# Shaping a minibinder against a charged face of chorismate mutase

A surface rich in lysine and arginine poses a chemical problem: its charges are already well solvated, so a binder must replace the water it displaces while finding nonpolar surface to bury. This site on chorismate mutase from *Legionella israelensis* is such a surface, with basic helices beside a short hydrophobic loop. All structures and binding outcomes described here are computed, and none is measured.

Target sequence: MSSIEQLRQKIENIDHDIIKHLAQRQELSRQIGLLKSKEGKAIIDPAQEKKLFRLYGQWCEKYHLPQSFIKNLFRIIIDYSRMVQKT

Starting minibinder, 93 residues: GKELYKEYKAELEAQTDDPDEVDYKILDFGKENAKDKFEEAVKSGKIDISSISEFFEFAKELFAEVLEEGLLDDDDAYIIASVIGEELEKELQ

In silico complex, binder last:
Amino acid sequence: MSSIEQLRQKIENIDHDIIKHLAQRQELSRQIGLLKSKEGKAIIDPAQEKKLFRLYGQWCEKYHLPQSFIKNLFRIIIDYSRMVQKT
Amino acid sequence: GKELYKEYKAELEAQTDDPDEVDYKILDFGKENAKDKFEEAVKSGKIDISSISEFFEFAKELFAEVLEEGLLDDDDAYIIASVIGEELEKELQ
């Protein structure tokens, strides 16, 4: 197996972990949404979301990733989570 | 404008050390001051009520001066657009 093929297999394993964690994230978001509904709370909590985007910025600095790319990615993830909660 | 955001932010920070409270009140101030413009844009067909990406881009246009000065950032614009979108969907069906 070539060095490139070995690296590609490592990427495949990481991609599997990313998808697994996205699934776990979606389930936790669903559970939080149910608790908010029982407590009569709004779906969107602006201050909490601002705190989360600040954490994304801090983690981008730690891992040397572009903030614009990562924040765009998480906007897509959050948009999907909200859409599912409405159905 | 940007002068109102600067004054309001300074007053909030003088009243509390809790950054979550400052964030909440700044975001709510932005929502209250922009909601009518979003509603006008939806009713005229300029933006689609079901498109968060159009709402986000519209927010960045509305807040351009405030964003340039750093009084709000793109995260603020996204969150404000999201809250306005949720409220208008409930009101306009």

Every swap is in the binder. Each mutant is made from, and compared with, the parent sequence, meaning the best design so far.

## Helix 2 and the target's D45–K51 stretch

D20Y improves predicted binding. The helix 2 aspartate gives up a salt bridge with target K51, while the tyrosine hydrogen-bonds to target D45 and rests against A47. Covering a small nonpolar patch may be worth more here than an exposed ion pair. Y20 joins the parent sequence.

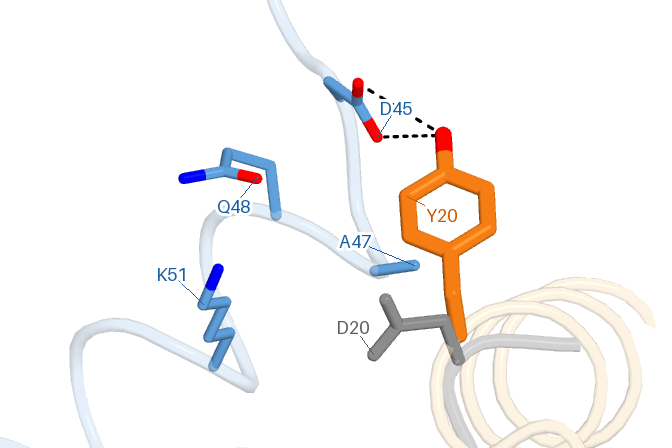
D20Y beside target D45, A47, Q48 and K51, with the old side chain gray, the new one orange and target residues blue. Each close-up shows one of several predicted models, with close polar atoms joined by dashes; only those that persist from model to model count as bonds in the text.

## Helix 4 and its neighbours

With D73F and Y78F, the modelled interaction gets much weaker. In the parent sequence, loop residue D73 pairs with target K50. Y78, on helix 4, lies against target F53, R75, D79 and R82, hydrogen-bonding to the last two and to the R75 backbone. The mutant has no reliable placement on the target, which could reflect loss of the charge, the hydroxyl or both.

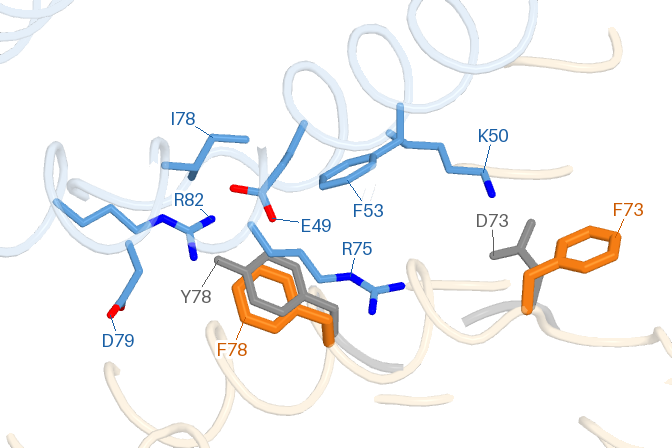
Y78F and D73F with target K50, F53, R75, D79 and R82.

I79N with S82Y sharply reduces predicted binding. On helix 4, I79 normally touches target P46, E49 and K50, and S82 hydrogen-bonds to target R82. Asparagine may suit the isoleucine's niche poorly, and tyrosine may crowd the interface, but no dependable complex emerges to distinguish these ideas.

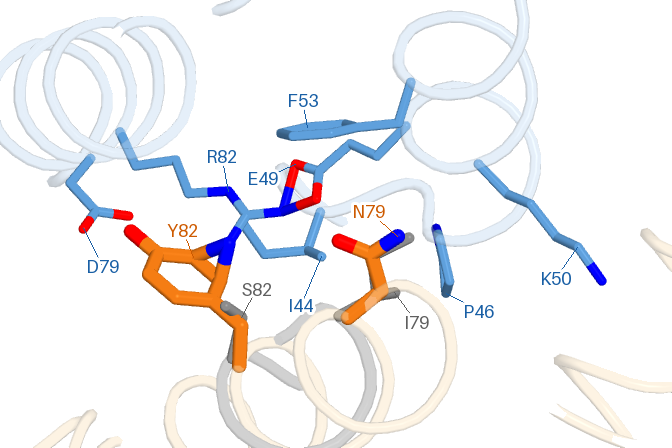
I79N and S82Y near target P46, E49, K50 and R82.

Combining F56L, D75S and Y78Q greatly weakens the modelled interaction and leaves the binder's position uncertain. F56, on helix 3, ordinarily leans on target R75, while D75, on helix 4, touches target F53 and forms salt bridges with K71 and R75. All three swaps thus alter partners of the same arginine, plausibly stripping away both aromatic cover and countercharge.

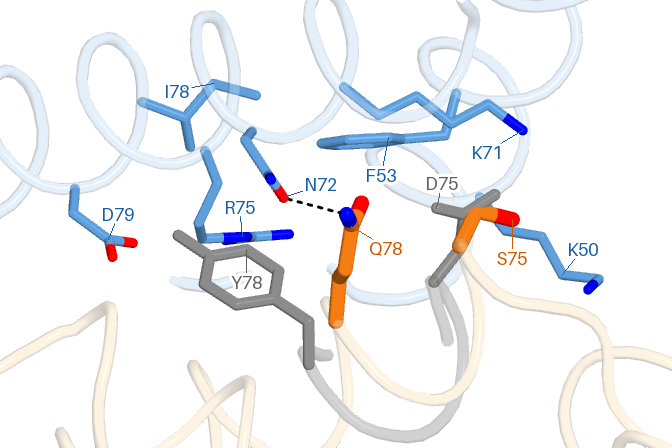
Y78Q and D75S with target F53, K71, R75 and D79.

For D23E, F56V and E86K together, predicted binding falls steeply. D23, on helix 2, had paired with target R54, F56 had covered target R75, and E86, on helix 4, had touched target I44 and hydrogen-bonded to the I43 backbone. A lost ring or an added positive charge could be costly on this basic surface, but the mutant's docking is too uncertain to tell.

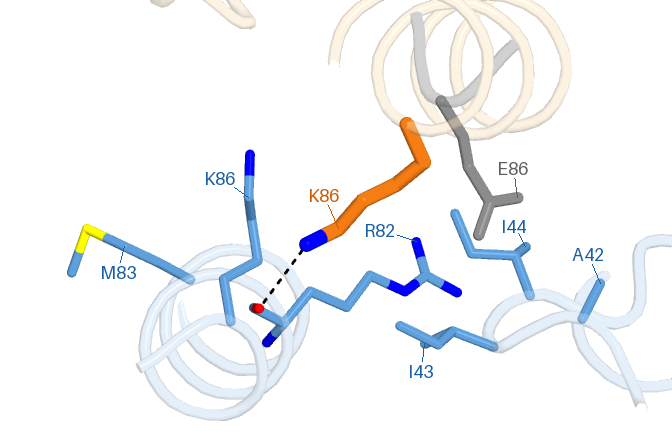
E86K near target I43, I44, R82 and K86.

The mutant carrying L27A, D75A and Y78V is predicted to bind far more weakly, with no settled orientation. Its smaller side chains replace the helix 2 leucine that meets target P46, the acid between target K71 and R75, and the hydrogen-bonding ring. Their separate costs are unknown.

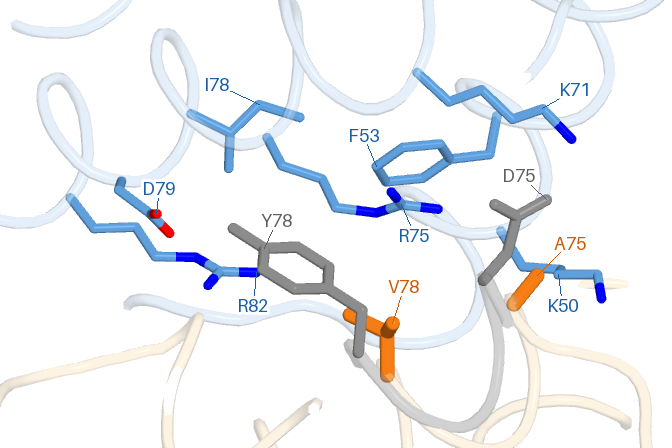
Y78V and D75A, laid onto the earlier design's pose, with target F53, K71, R75 and D79.

E86V leaves predicted binding essentially unchanged. Valine loses the hydrogen bond to the target's I43 backbone but still touches I44, and a few contacts shift elsewhere. A nonpolar match with isoleucine may offset the lost bond. The parent sequence keeps E86.

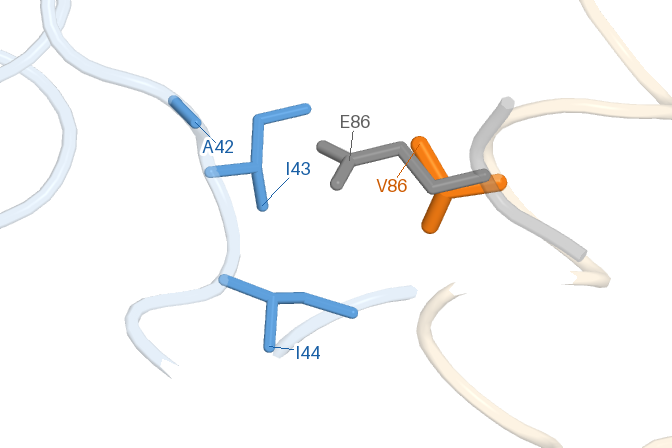
E86V beside target A42, I43 and I44.

Pairing L27I with Y78T makes the modelled interaction much weaker, and no trustworthy bound arrangement results. Isoleucine preserves hydrophobic character at the position facing target P46, whereas threonine is probably too short to span target F53 to R82 as tyrosine does. Y78T is the likelier cause, though it is not isolated.

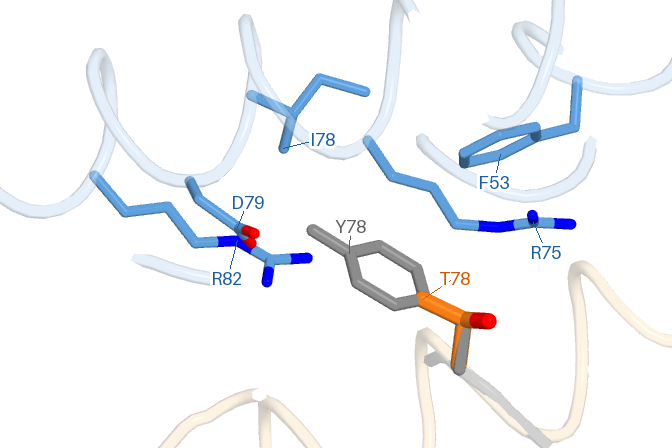
Y78T, laid onto the earlier design's pose, with target F53, R75, D79 and R82.

## The flanking helices and the central patch

Y24D, D28Y and I52V together improve predicted binding. On helix 2, D24 sits against target A47, which the tyrosine only grazed, but also approaches the like charge of target D45. Position 28 has no lasting target contact before or after, and V52, on helix 3, touches target D79 as isoleucine did. These contacts do not explain the gain. All three swaps are carried forward.

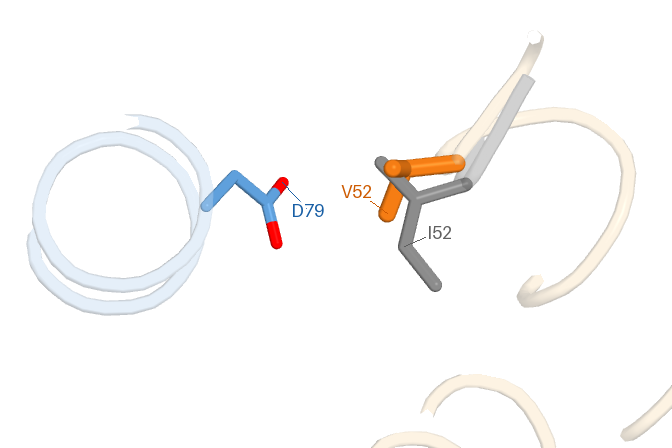
I52V beside target D79.

F56Q, D75R and Y78L greatly reduce predicted binding. The partners of target R75 are again replaced together, and no clear docking survives. Arginine at 75 would be expected to repel target K71 and R75, compounding the loss of both rings.

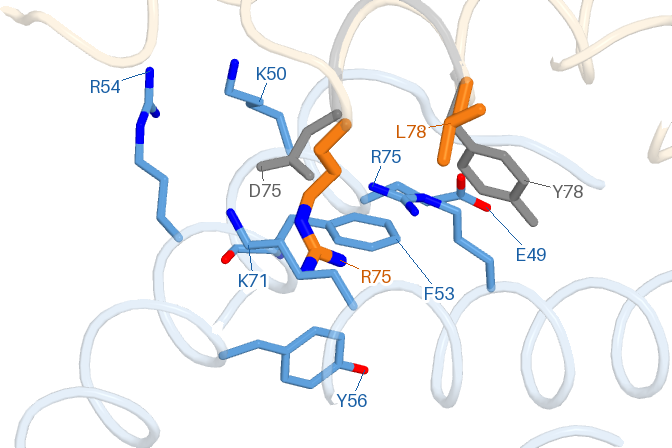
Y78L and D75R, laid onto the earlier design's pose, with target F53, K71 and R75.

With D23Y, F29E and V52I, the modelled interaction is far weaker. Y23 still lies along target A47 and K50 but cannot form the salt bridge with R54, and binder Y20 loses its hydrogen bond to target D45. Position 29 stays without a steady target contact, and I52 still meets target D79. The lost ion pair is a plausible cause, although a charge in place of F29 could also disturb the binder's fold.

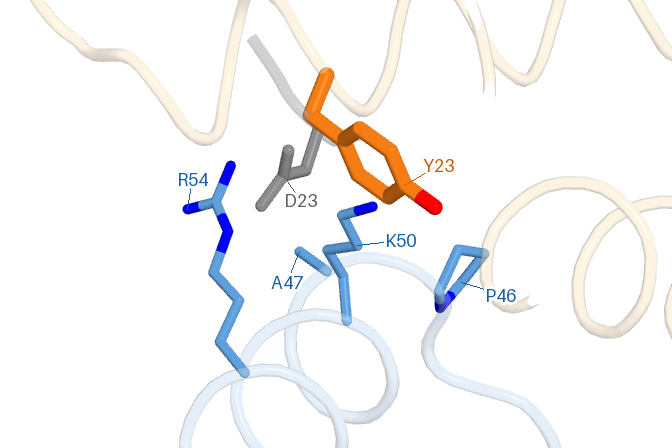
D23Y with target P46, A47, K50 and R54.

L27V makes no appreciable difference to predicted binding. Valine still reaches target P46, and binder Y28 now touches that proline too, suggesting that a smaller hydrophobic residue suffices. The parent sequence retains L27.

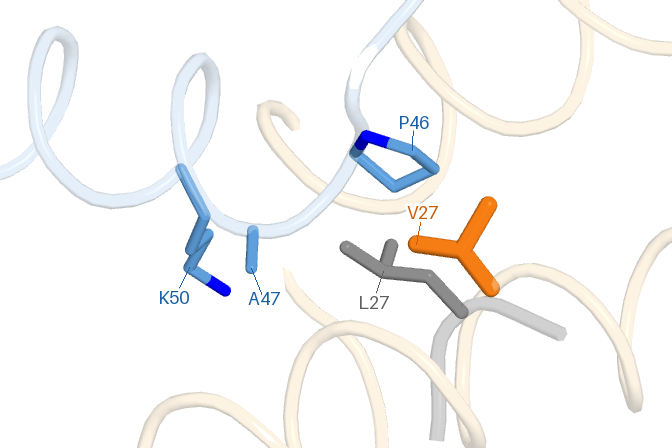
L27V near target P46, A47 and K50.

After D23E and S82G, predicted binding is about the same. Glutamate keeps the salt bridge with target R54 but leaves A47 and K50. Glycine gives up the hydrogen bond to target R82, while binder Y78 gains contact with target I78 and binder Y20 shifts to target R54. Losses and gains may cancel, and this mutant is not carried forward.

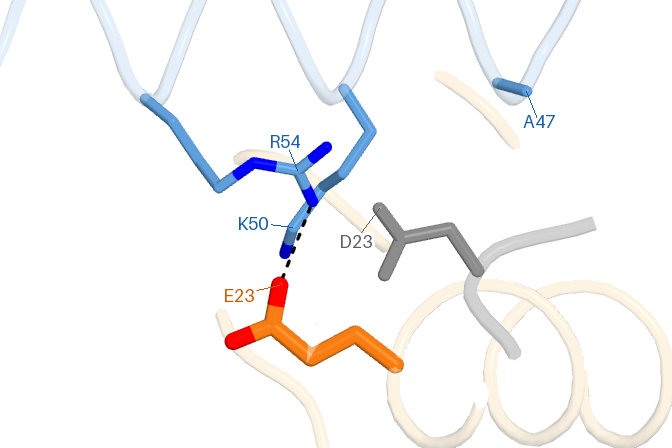
D23E with target A47, K50 and R54.

F56I, Y78F and E86F weaken the modelled interaction severely, leaving its geometry unresolved. The swaps remove a ring beside target R75, the hydroxyl serving target D79 and R82, and an acid that in this parent sequence pairs with target K86. As before, a ring alone at 78 does not preserve the complex, though the other swaps may contribute.

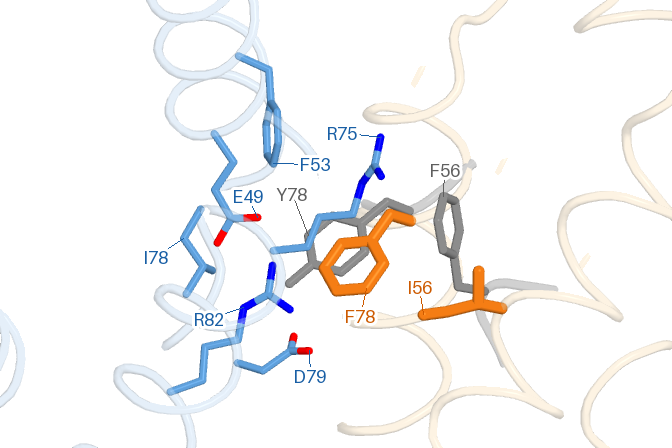
Y78F and F56I, laid onto the earlier design's pose, with target F53, R75, D79 and R82.

## The scaffold and the rim of the interface

With Y5F and S82G, the modelled interaction gets stronger. Position 5, on helix 1, has no persistent target contact in either form. G82 loses the hydrogen bond to target R82, but once more binder Y78 reaches target I78, and binder E86 meets target A42. Binder Y20 moves from target D45 and A47 to K51. Glycine may let helix 4 settle closer, although neither swap is tested alone. Both enter the parent sequence.

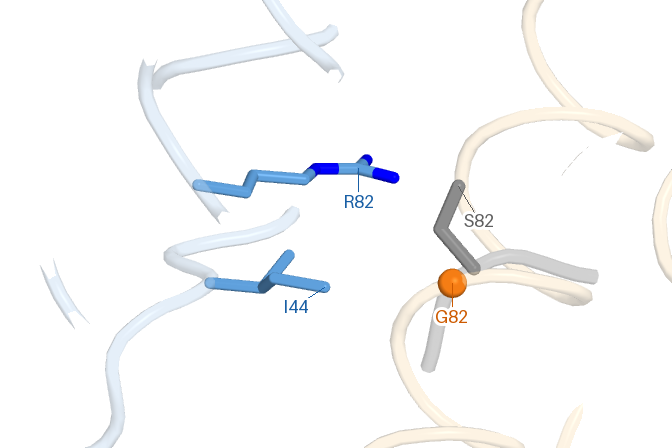
S82G near target I44 and R82.

F58Y leaves predicted binding effectively unchanged. Neither ring at this helix 3 position engages the target steadily, so the added hydroxyl has no evident partner there. F58 stays.

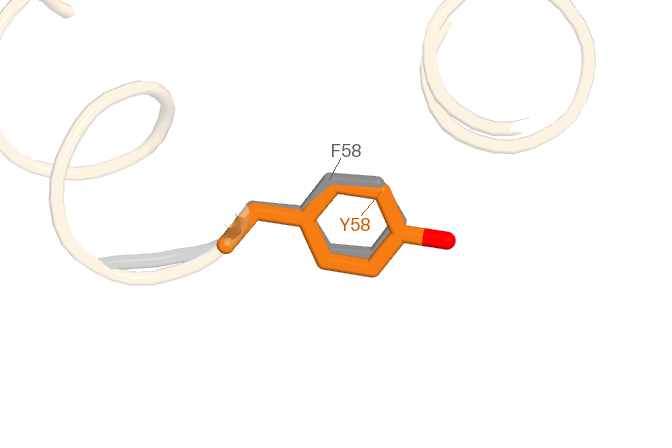
F58Y, with no target residue close enough to be drawn.

E89R reduces predicted binding by a large margin. The helix 4 glutamate forms a salt bridge with target K86, and arginine puts a positive charge beside that lysine instead. Because the swap stands alone, it is good evidence that charge matters at this end of the interface.

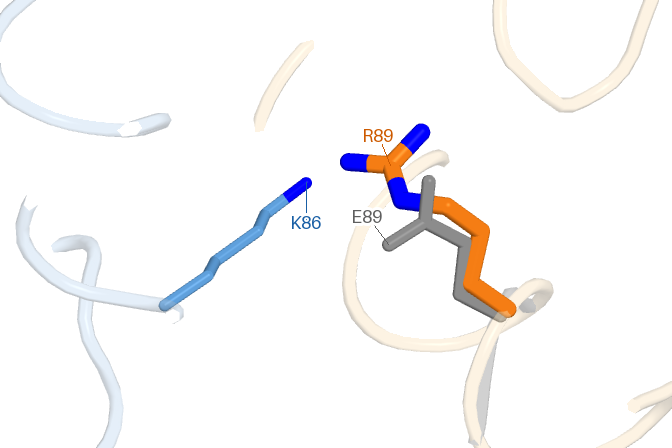
E89R beside target K86.

D23E with V83A yields a modelled interaction of similar strength. Glutamate again holds target R54, now joined by binder D24 and Y20. On helix 4, alanine only brushes target I44 and P46, where valine fitted against them. The new contacts may compensate for that loss, and neither swap is kept.

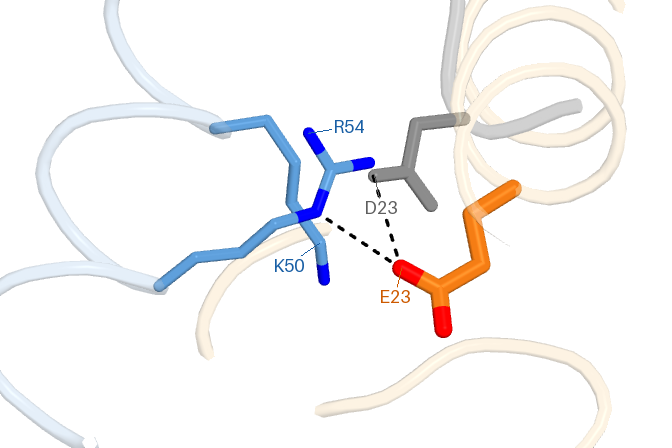
D23E with target K50 and R54.

## What the site asks of a binder

The best design carries Y5F, D20Y, Y24D, D28Y, I52V and S82G. Its interface is confidently modelled, and its predicted binding is greatly improved over the start.

Final sequence: GKELFKEYKAELEAQTDDPYEVDDKILYFGKENAKDKFEEAVKSGKIDISSVSEFFEFAKELFAEVLEEGLLDDDDAYIIAGVIGEELEKELQ

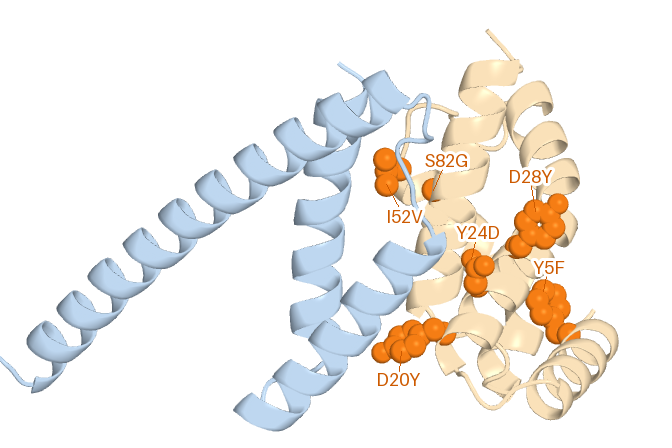
The final complex, with the target pale blue, the binder pale orange and side chains that differ from the start as orange spheres.

The predictions favor a central tyrosine at binder position 78, its ring against target F53, R75 and I78 and its hydroxyl near target D79 and R82. Every mutant lacking it loses a reliable placement, as does every mutant lacking F56, although neither is changed alone. Nonpolar side chains at binder positions 27, 79 and 83 cover the target's I44–P46 region, with some apparent freedom of size at 27 and 83.

Around this centre, the favored design sets acids against the target's bases: binder D23 against R54, D73 and D76 against K50, D75 against K71 and R75, and E89 against K86. Glutamate also appears acceptable at 23. Tyrosine is preferred to aspartate at 20, position 82 accommodates serine or glycine, and 86 tolerates valine. The predictions argue against a positive charge at 89 and, on the less direct evidence of combined swaps, against removing the acids at 23, 73 or 75, replacing F56 or Y78, or pairing a polar residue at 79 with a bulky one at 82.